Engineer: The target is a P-II family nitrogen regulator from a Gammaproteobacteria bacterium: MADKENIMVFCKITAIIRPEKLEAVEDVLKQKKVRGMTVSKVKGFGEYANFYTSDWLCTHVRVEVFAEAERGEEYAAAIMQAAYTGVEGDGIVAVSPVQSVYHVRLQKKCDRQPC

The starting antibody Fv, numbered sequentially along each chain, is: VH: QVQLQESGPGLVKPSETLSLTCTVSGGSISSGLNLWGWIRQPPGKGLEWIGSILLEIMTIYNPSLKSRVTISVDTSKNQFSLKMNSMTAADTAVYYCARDRDEDSDEINLFESHYFQYWGQGTLVTVSS VL: QSALTQPPSVSGAPGQRVAISCTGSSAFIDADFYVHWYQQLPRTAPKLLIYGNSNRPSGVPDRFSGSQSGTSASLVITGLQPEDEADYFCQSRDSSERKEVFGTGTKVTVL

Here is the predicted structure of the unmutated complex.
Amino acid sequence: MADKENIMVFCKITAIIRPEKLEAVEDVLKQKKVRGMTVSKVKGFGEYANFYTSDWLCTHVRVEVFAEAERGEEYAAAIMQAAYTGVEGDGIVAVSPVQSVYHVRLQKKCDRQPC
Amino acid sequence: QVQLQESGPGLVKPSETLSLTCTVSGGSISSGLNLWGWIRQPPGKGLEWIGSILLEIMTIYNPSLKSRVTISVDTSKNQFSLKMNSMTAADTAVYYCARDRDEDSDEINLFESHYFQYWGQGTLVTVSS
Amino acid sequence: QSALTQPPSVSGAPGQRVAISCTGSSAFIDADFYVHWYQQLPRTAPKLLIYGNSNRPSGVPDRFSGSQSGTSASLVITGLQPEDEADYFCQSRDSSERKEVFGTGTKVTVL
């Protein structure tokens, strides 16, 4: 039990949310001093978005944040609350364990805080 | 290679609305996740960022101009546009459209300052009666 | 109200080295202080010279280089040539206002 927790130093938060909620999510993560927030465009996925039409009716964004493992649930909850509308298609937020993170520019392994 | 060209009136009366269009060629406005921006420069002065649009996701405006500026996109014409209400003599400037980064991208880091790789030639807009 | 301060002018003879500073307040720090540099020849649009402190776009000569330390950044031109006579602007983001800001500008004169 304790050894497994010591192995998981980092996590990744992945959110698929409505584009119009991106600014609110950015604001809350900025207030929490998150250092990096990567955004990409995604199309159609299950009941969270429609992926069967060629016109891409349900465009969402994917937000990715690397963080300390102990902050993962806090950041996920903040994103969930900021992106909420109550209507089908609001999206999902996932927390994944990350075994290690490396600085490409510094050519070294990240120690306790992600890059 | 991506090229940008501004078009619109060179003269606008005080209190009226400026409407400019940027036509993109040598690439598609919708092929990547890129920022398309408007920047202005009063004659003999420095550059002022007006705003940028991230297609289908969000528009980011200079807070000092936000109340009177709208940026929009027409993907079928491969164009994006600037509207600025309530023009005054202080708005006389060369207006540039621009695109970020050299290559198309499917990702963007919103916490980093964005830079402009491609610029239009600029169009002078004069505000006078 | 944030500003990126540059010297109004610098000068050098052909072949010499000139440096242009760009100094901002702490409002320009996100994760890191990232500064971009533009050259503007008379009556032309700005041209990107340096992005992300030190990266040169394709087609920019290696005599142009950039660096950053703290809230200050520098553009260095070595082997100064007559065609380098232009205005130079830095750019960075005011993170507190979510606003891209250009520096006050520096006129480079080739003697």

Analyst: Every structure and binding effect here is a computed prediction, not a measurement.

Engineer: The first round makes VH N to I at position 109 and F to N at position 111, in CDR-H3. N109 grazes target M37, while F111 lies against E26, L29, K30 and V34 through M37. How would you describe the impact on binding?

Analyst: Negligible, by prediction, so the start remains the working design. I109 only brushes the target, but N111 hydrogen-bonds to the backbone of V34, G36 and M37. VL D32 and S96 also gain polar contacts with R35 and K30. These bonds may offset the lost ring.

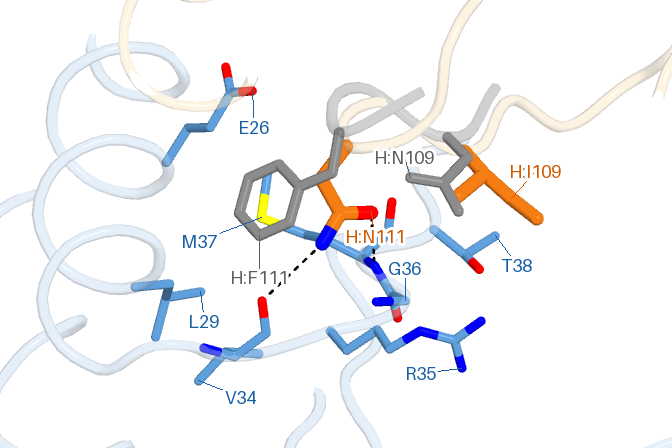
VH N to I at position 109 and F to N at position 111 near target V34 through T38, with old side chains gray, new ones orange and target residues blue. Throughout, dashed lines are the polar contacts of just the one model drawn; the description keeps to bonds found in a majority of the models.

Engineer: Next is VH I to N at position 57, in CDR-H2, and I to T at position 108. I57 touches target L22, K41 and V61; I108 pairs backbones with V39. Do we lose affinity?

Analyst: Yes, predicted affinity falls sharply, and the variant cannot be placed reliably on the target. Polar asparagine may suit that largely hydrophobic patch poorly, but either substitution could be responsible.

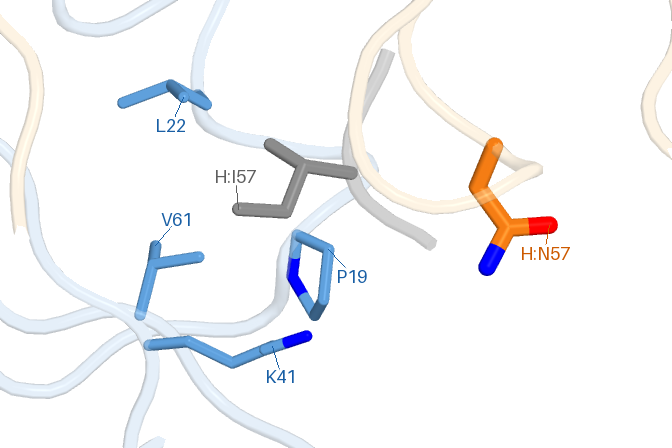
VH I to N at position 57, overlaid on the earlier design's pose, near target P19, L22, K41 and V61.

Engineer: Take VH L to Q at position 110 and F to Y at position 111. L110 contacts target L22, E26 and V39 and bonds to M37's backbone; F111 covers its patch around L29. Should these be avoided?

Analyst: As a pair, yes: predicted binding drops steeply, and no trustworthy binding arrangement emerges. Both add polar groups at largely hydrophobic contacts, perhaps without partners to replace the water they shed.

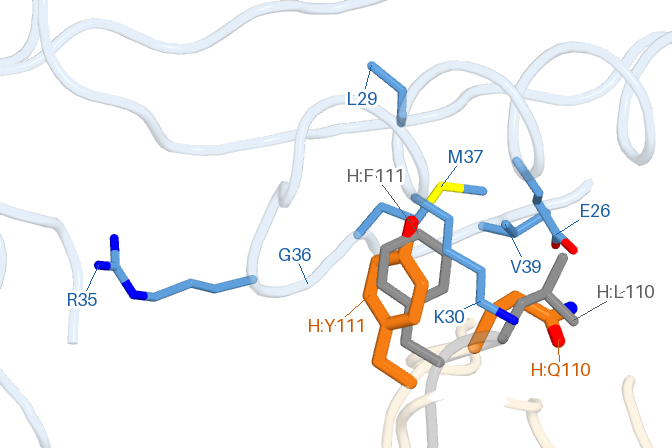
VH L to Q at position 110 and F to Y at position 111 near target E26, L29, M37 and V39.

Engineer: Now VL A to T at position 31, in CDR-L1, and R to K at position 98, in CDR-L3. A31 skims target R35; R98 forms salt bridges with E23, E26 and D27. Does this retain, exceed or fall short of the working design's binding?

Analyst: It is predicted to retain it, so we keep neither. T31 makes no lasting contact, and K98 preserves the salt bridges, presumably because the charge is unchanged.

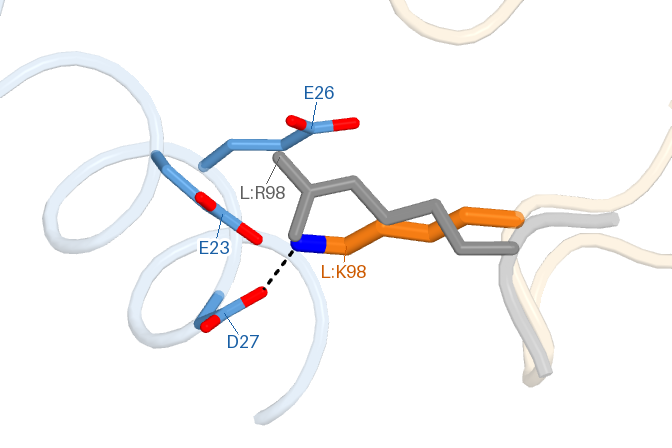
VL R to K at position 98 beside target E23, E26 and D27.

Engineer: What about VH L to E at position 55 and VL D to E at position 30? Neither old residue consistently touches the target. Weaker or stronger partner?

Analyst: Stronger in the prediction, and both enter the working design. E55 forms a salt bridge with target K41, while VL E30 stays unengaged. VH S30 and VL D32 gain bonds to K41 and R35, though VH I57 leaves V61 and VL R98 leaves E23. The new charge pairing is a plausible cause, but it isn't isolated.

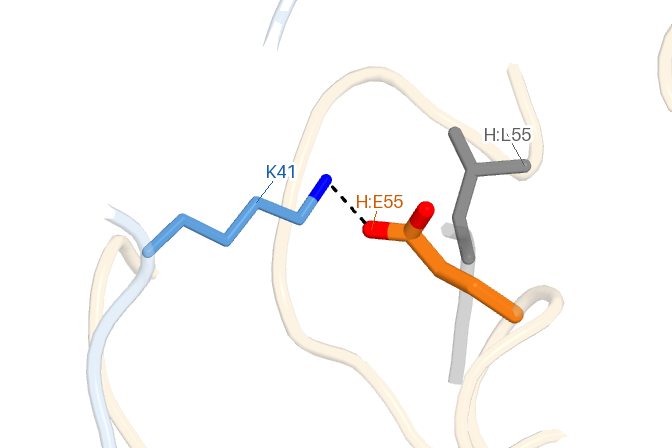
VH L to E at position 55 beside target K41.

Engineer: I only have budget for improvements. Does VH E to T at position 107 with F to W at position 111 qualify? E107 rests on target T38 and S40, and F111 on its usual patch.

Analyst: It doesn't; predicted binding goes down. T107 makes only glancing contact, W111 misses V34, and neighboring L110 loses L22 and E26. The larger ring may displace the loop, or the shorter threonine may lack reach.

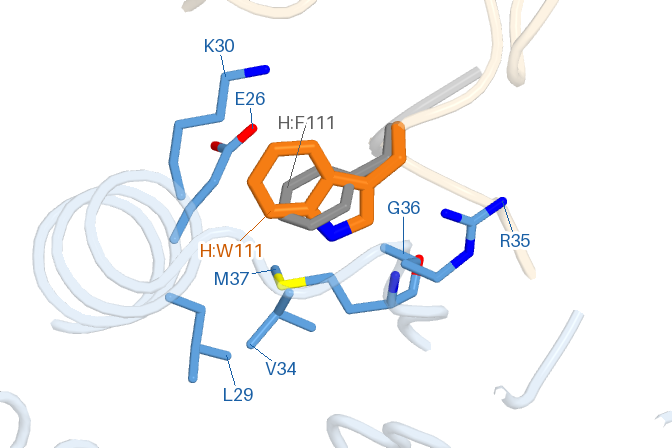
VH F to W at position 111 near target E26, L29, K30 and V34 through M37.

Engineer: This round makes VH N to D at position 109 and VL R to Y at position 98. N109 brushes target G36, M37 and T38; R98 pairs with E26 and D27. What is the impact?

Analyst: Strongly positive, by prediction, and both carry forward. D109 sits against G36 and hydrogen-bonds to M37's backbone, while Y98 lies against K30. VH S30 loses its bond to K41. Anchoring the backbone and covering lysine's hydrocarbon stem may together outweigh the surrendered salt bridges.

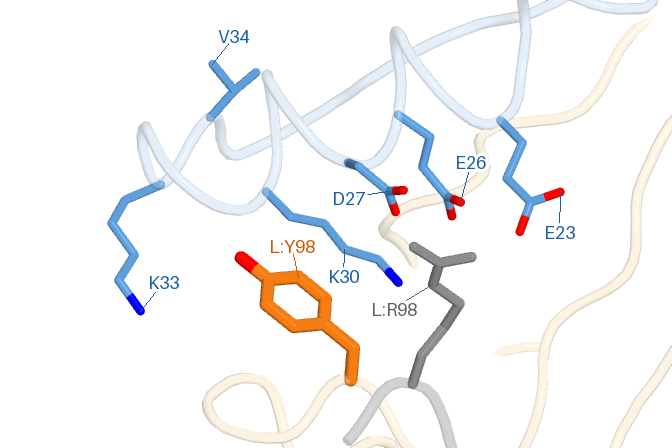
VL R to Y at position 98 near target E26, D27, K30 and V34.

Engineer: If we make VL I to T at position 29, where isoleucine has no stable target contact, do we lose affinity?

Analyst: No, we are predicted to gain it, and T29 stays. It doesn't engage the target either, but VL E30 now makes a backbone hydrogen bond with R105 and touches L106, and A31 makes one with H103. Although VH E107 loses T38 and L110 loses E26, the substitution seems to help by repositioning CDR-L1.

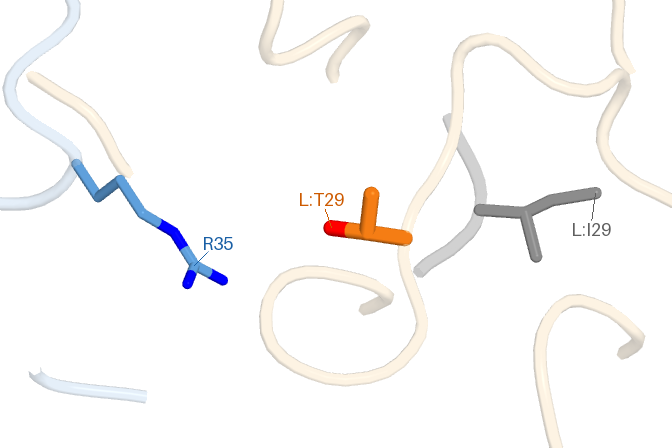
VL I to T at position 29, shown with target R35.

Engineer: Should we avoid VH M to L at position 58 with VL A to E at position 31? M58 contacts target L22, E23 and E26; A31 has its H103 bond.

Analyst: Not necessarily; the pair is predicted to be neutral, and isn't adopted. L58 keeps the same partners. E31 keeps its bond and adds contact with H103, L106 and C115 and a salt bridge to K108. Those extra contacts don't explain the flat result.

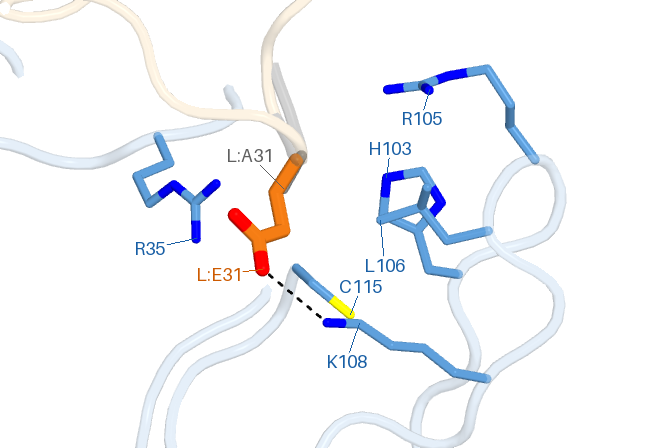
VL A to E at position 31 near target H103, L106, K108 and C115.

Engineer: Consider VL E to H at position 30, where glutamate bonds to target R105 and touches L106. Does it retain, exceed or fall short of the working design's binding?

Analyst: It is predicted to fall short. H30 keeps the backbone bond but loses L106, and VL A31, F33 and Y98 lose bonds to H103, R105 and V34. Glutamate probably seats the loop better beside this basic region.

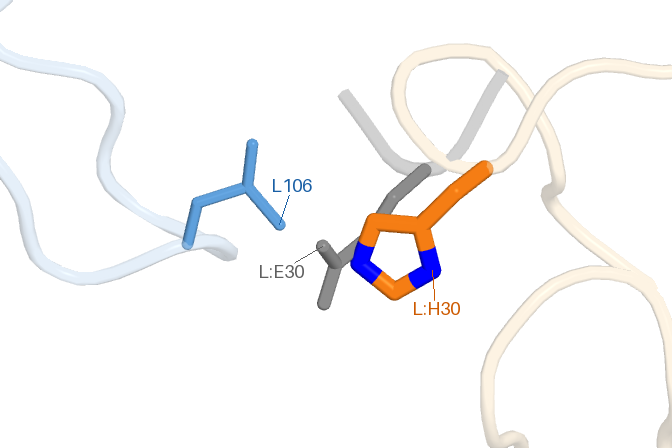
VL E to H at position 30 beside target L106.

Engineer: Now VH L to V at position 33, in CDR-H1, and F to Y at position 111. L33 spans target V39, S40 and K41; F111 still covers its patch. Weaker or stronger?

Analyst: Much weaker in the prediction. V33 reaches only K41, Y111 keeps only R35 through M37, and D109 loses its M37 bond. Valine may be too short, and tyrosine's hydroxyl may push the ring away from L29.

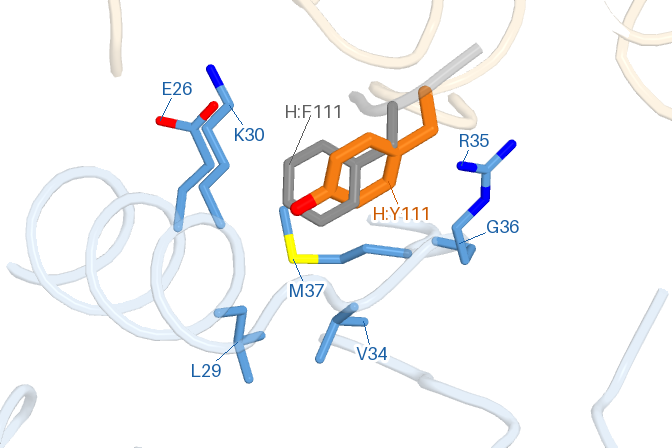
VH F to Y at position 111 near target E26, L29, K30 and V34 through M37.

Engineer: Does VL D to S at position 32 with F to Y at position 33 earn a place in my budget? D32 has a salt bridge to target R35, and F33 a backbone bond with R105.

Analyst: It doesn't; predicted binding declines. Both interactions disappear, and the new residues merely graze R105. Serine cannot balance arginine's charge, which may account for part of the loss.

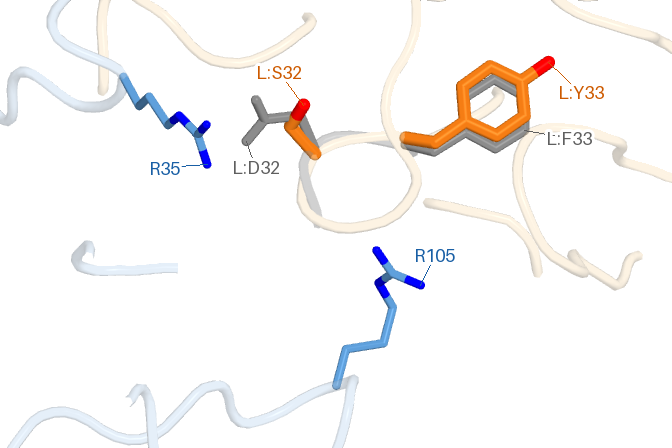
VL D to S at position 32 and F to Y at position 33 near target R35 and R105.

Engineer: What is the impact of VH L to Q at position 33 with VL Y to L at position 34? L33 covers target V39 through K41; Y34 rests against R105 and hydrogen-bonds to it.

Analyst: Heavily negative, by prediction. Q33 only skims S40 and K41, and L34 touches R105 without a hydrogen bond. VL F33 also loses its R105 bond, and VH I57 trades P19 for K41. Loosening both regions together probably explains the drop.

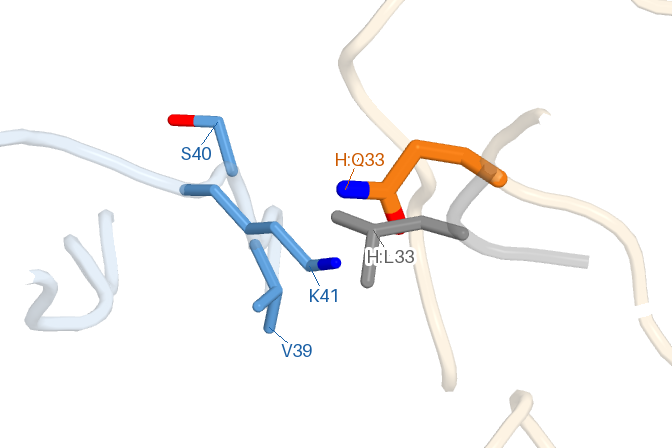
VH L to Q at position 33 beside target V39, S40 and K41.

Engineer: Suppose we make VH F to S at position 111 and VL Y to L at position 98. F111 holds its broad patch; Y98 touches target K30 and bonds to V34's backbone. Do we lose affinity?

Analyst: Yes, predicted affinity plunges. S111 touches only G36, L98 keeps K30 but loses the V34 bond, and VH D109 loses its M37 bond. Unlike the earlier asparagine, serine seems to offer no compensating hydrogen bonds.

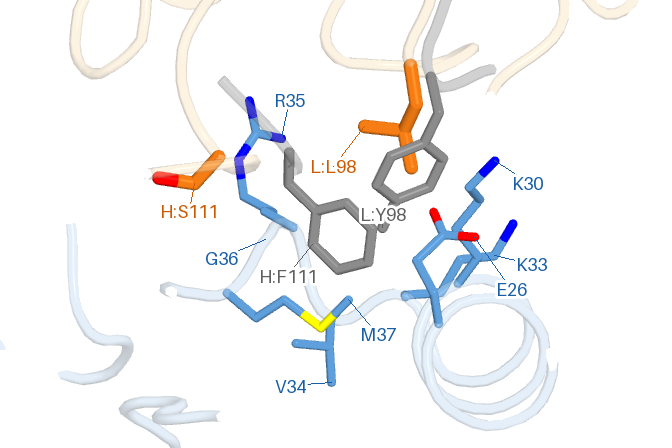
VH F to S at position 111 and VL Y to L at position 98 near target K30 and V34 through M37.

Engineer: Should VH I to L at position 57 with M to L at position 58 be avoided? I57 contacts target P19 and L22; M58 contacts L22, E23 and E26.

Analyst: No, the pair boosts predicted binding and joins the working design. L57 keeps both partners, while L58 keeps L22 and E23. VH T59 gains a backbone bond with E23, and E107 regains T38. The leucines may seat CDR-H2 better, though neither is tested alone.

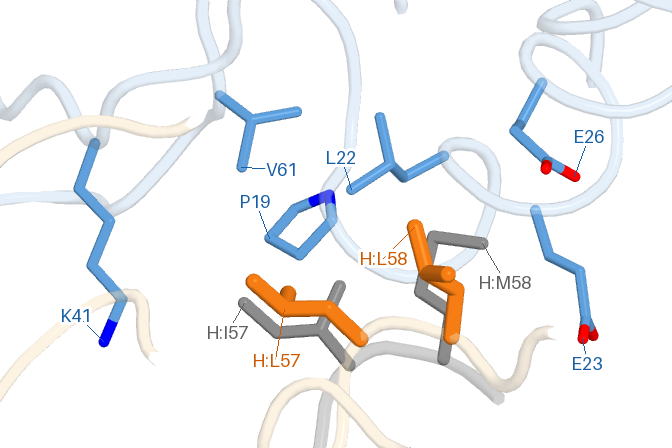
VH I to L at position 57 and M to L at position 58 near target P19, L22, E23 and E26.

Engineer: Which design is best overall?

Analyst: That one, with a confidently modelled interface and far better predicted binding than the start. It carries VH E55, L57, L58 and D109, and VL T29, E30 and Y98: VH: QVQLQESGPGLVKPSETLSLTCTVSGGSISSGLNLWGWIRQPPGKGLEWIGSILEELLTIYNPSLKSRVTISVDTSKNQFSLKMNSMTAADTAVYYCARDRDEDSDEIDLFESHYFQYWGQGTLVTVSS VL: QSALTQPPSVSGAPGQRVAISCTGSSAFTEADFYVHWYQQLPRTAPKLLIYGNSNRPSGVPDRFSGSQSGTSASLVITGLQPEDEADYFCQSRDSSEYKEVFGTGTKVTVL

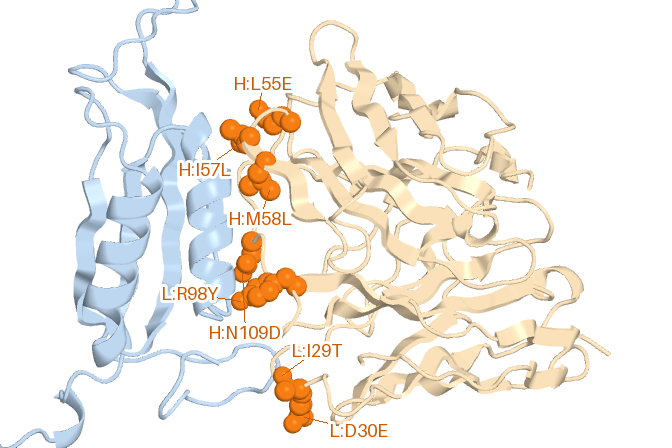
The final complex, with the target pale blue, the binder pale orange and side chains that differ from the start as orange spheres.

Engineer: So what does this target want from a binder?

Analyst: The predictions favor a CDR-H3 that pairs backbones with target V39 and M37 through VH I108 and L110, with D109 adding a bond and F111 covering the patch around L29 and V34. They favor leucines at VH 57 and 58 against L22, leucine at VH 33 against S40 and K41, and acids at VH 55 and VL 32 facing K41 and R35. In VL, they favor T29 and E30 in the loop meeting H103 through L106, Y34 against R105, and Y98 against K30.

They disfavor histidine at VL 30. Variants with tyrosine, tryptophan or serine at VH 111, valine or glutamine at VH 33, polar residues at VH 57 or 110, or serine at VL 32 also fare worse, though each carries a second substitution that may share the blame.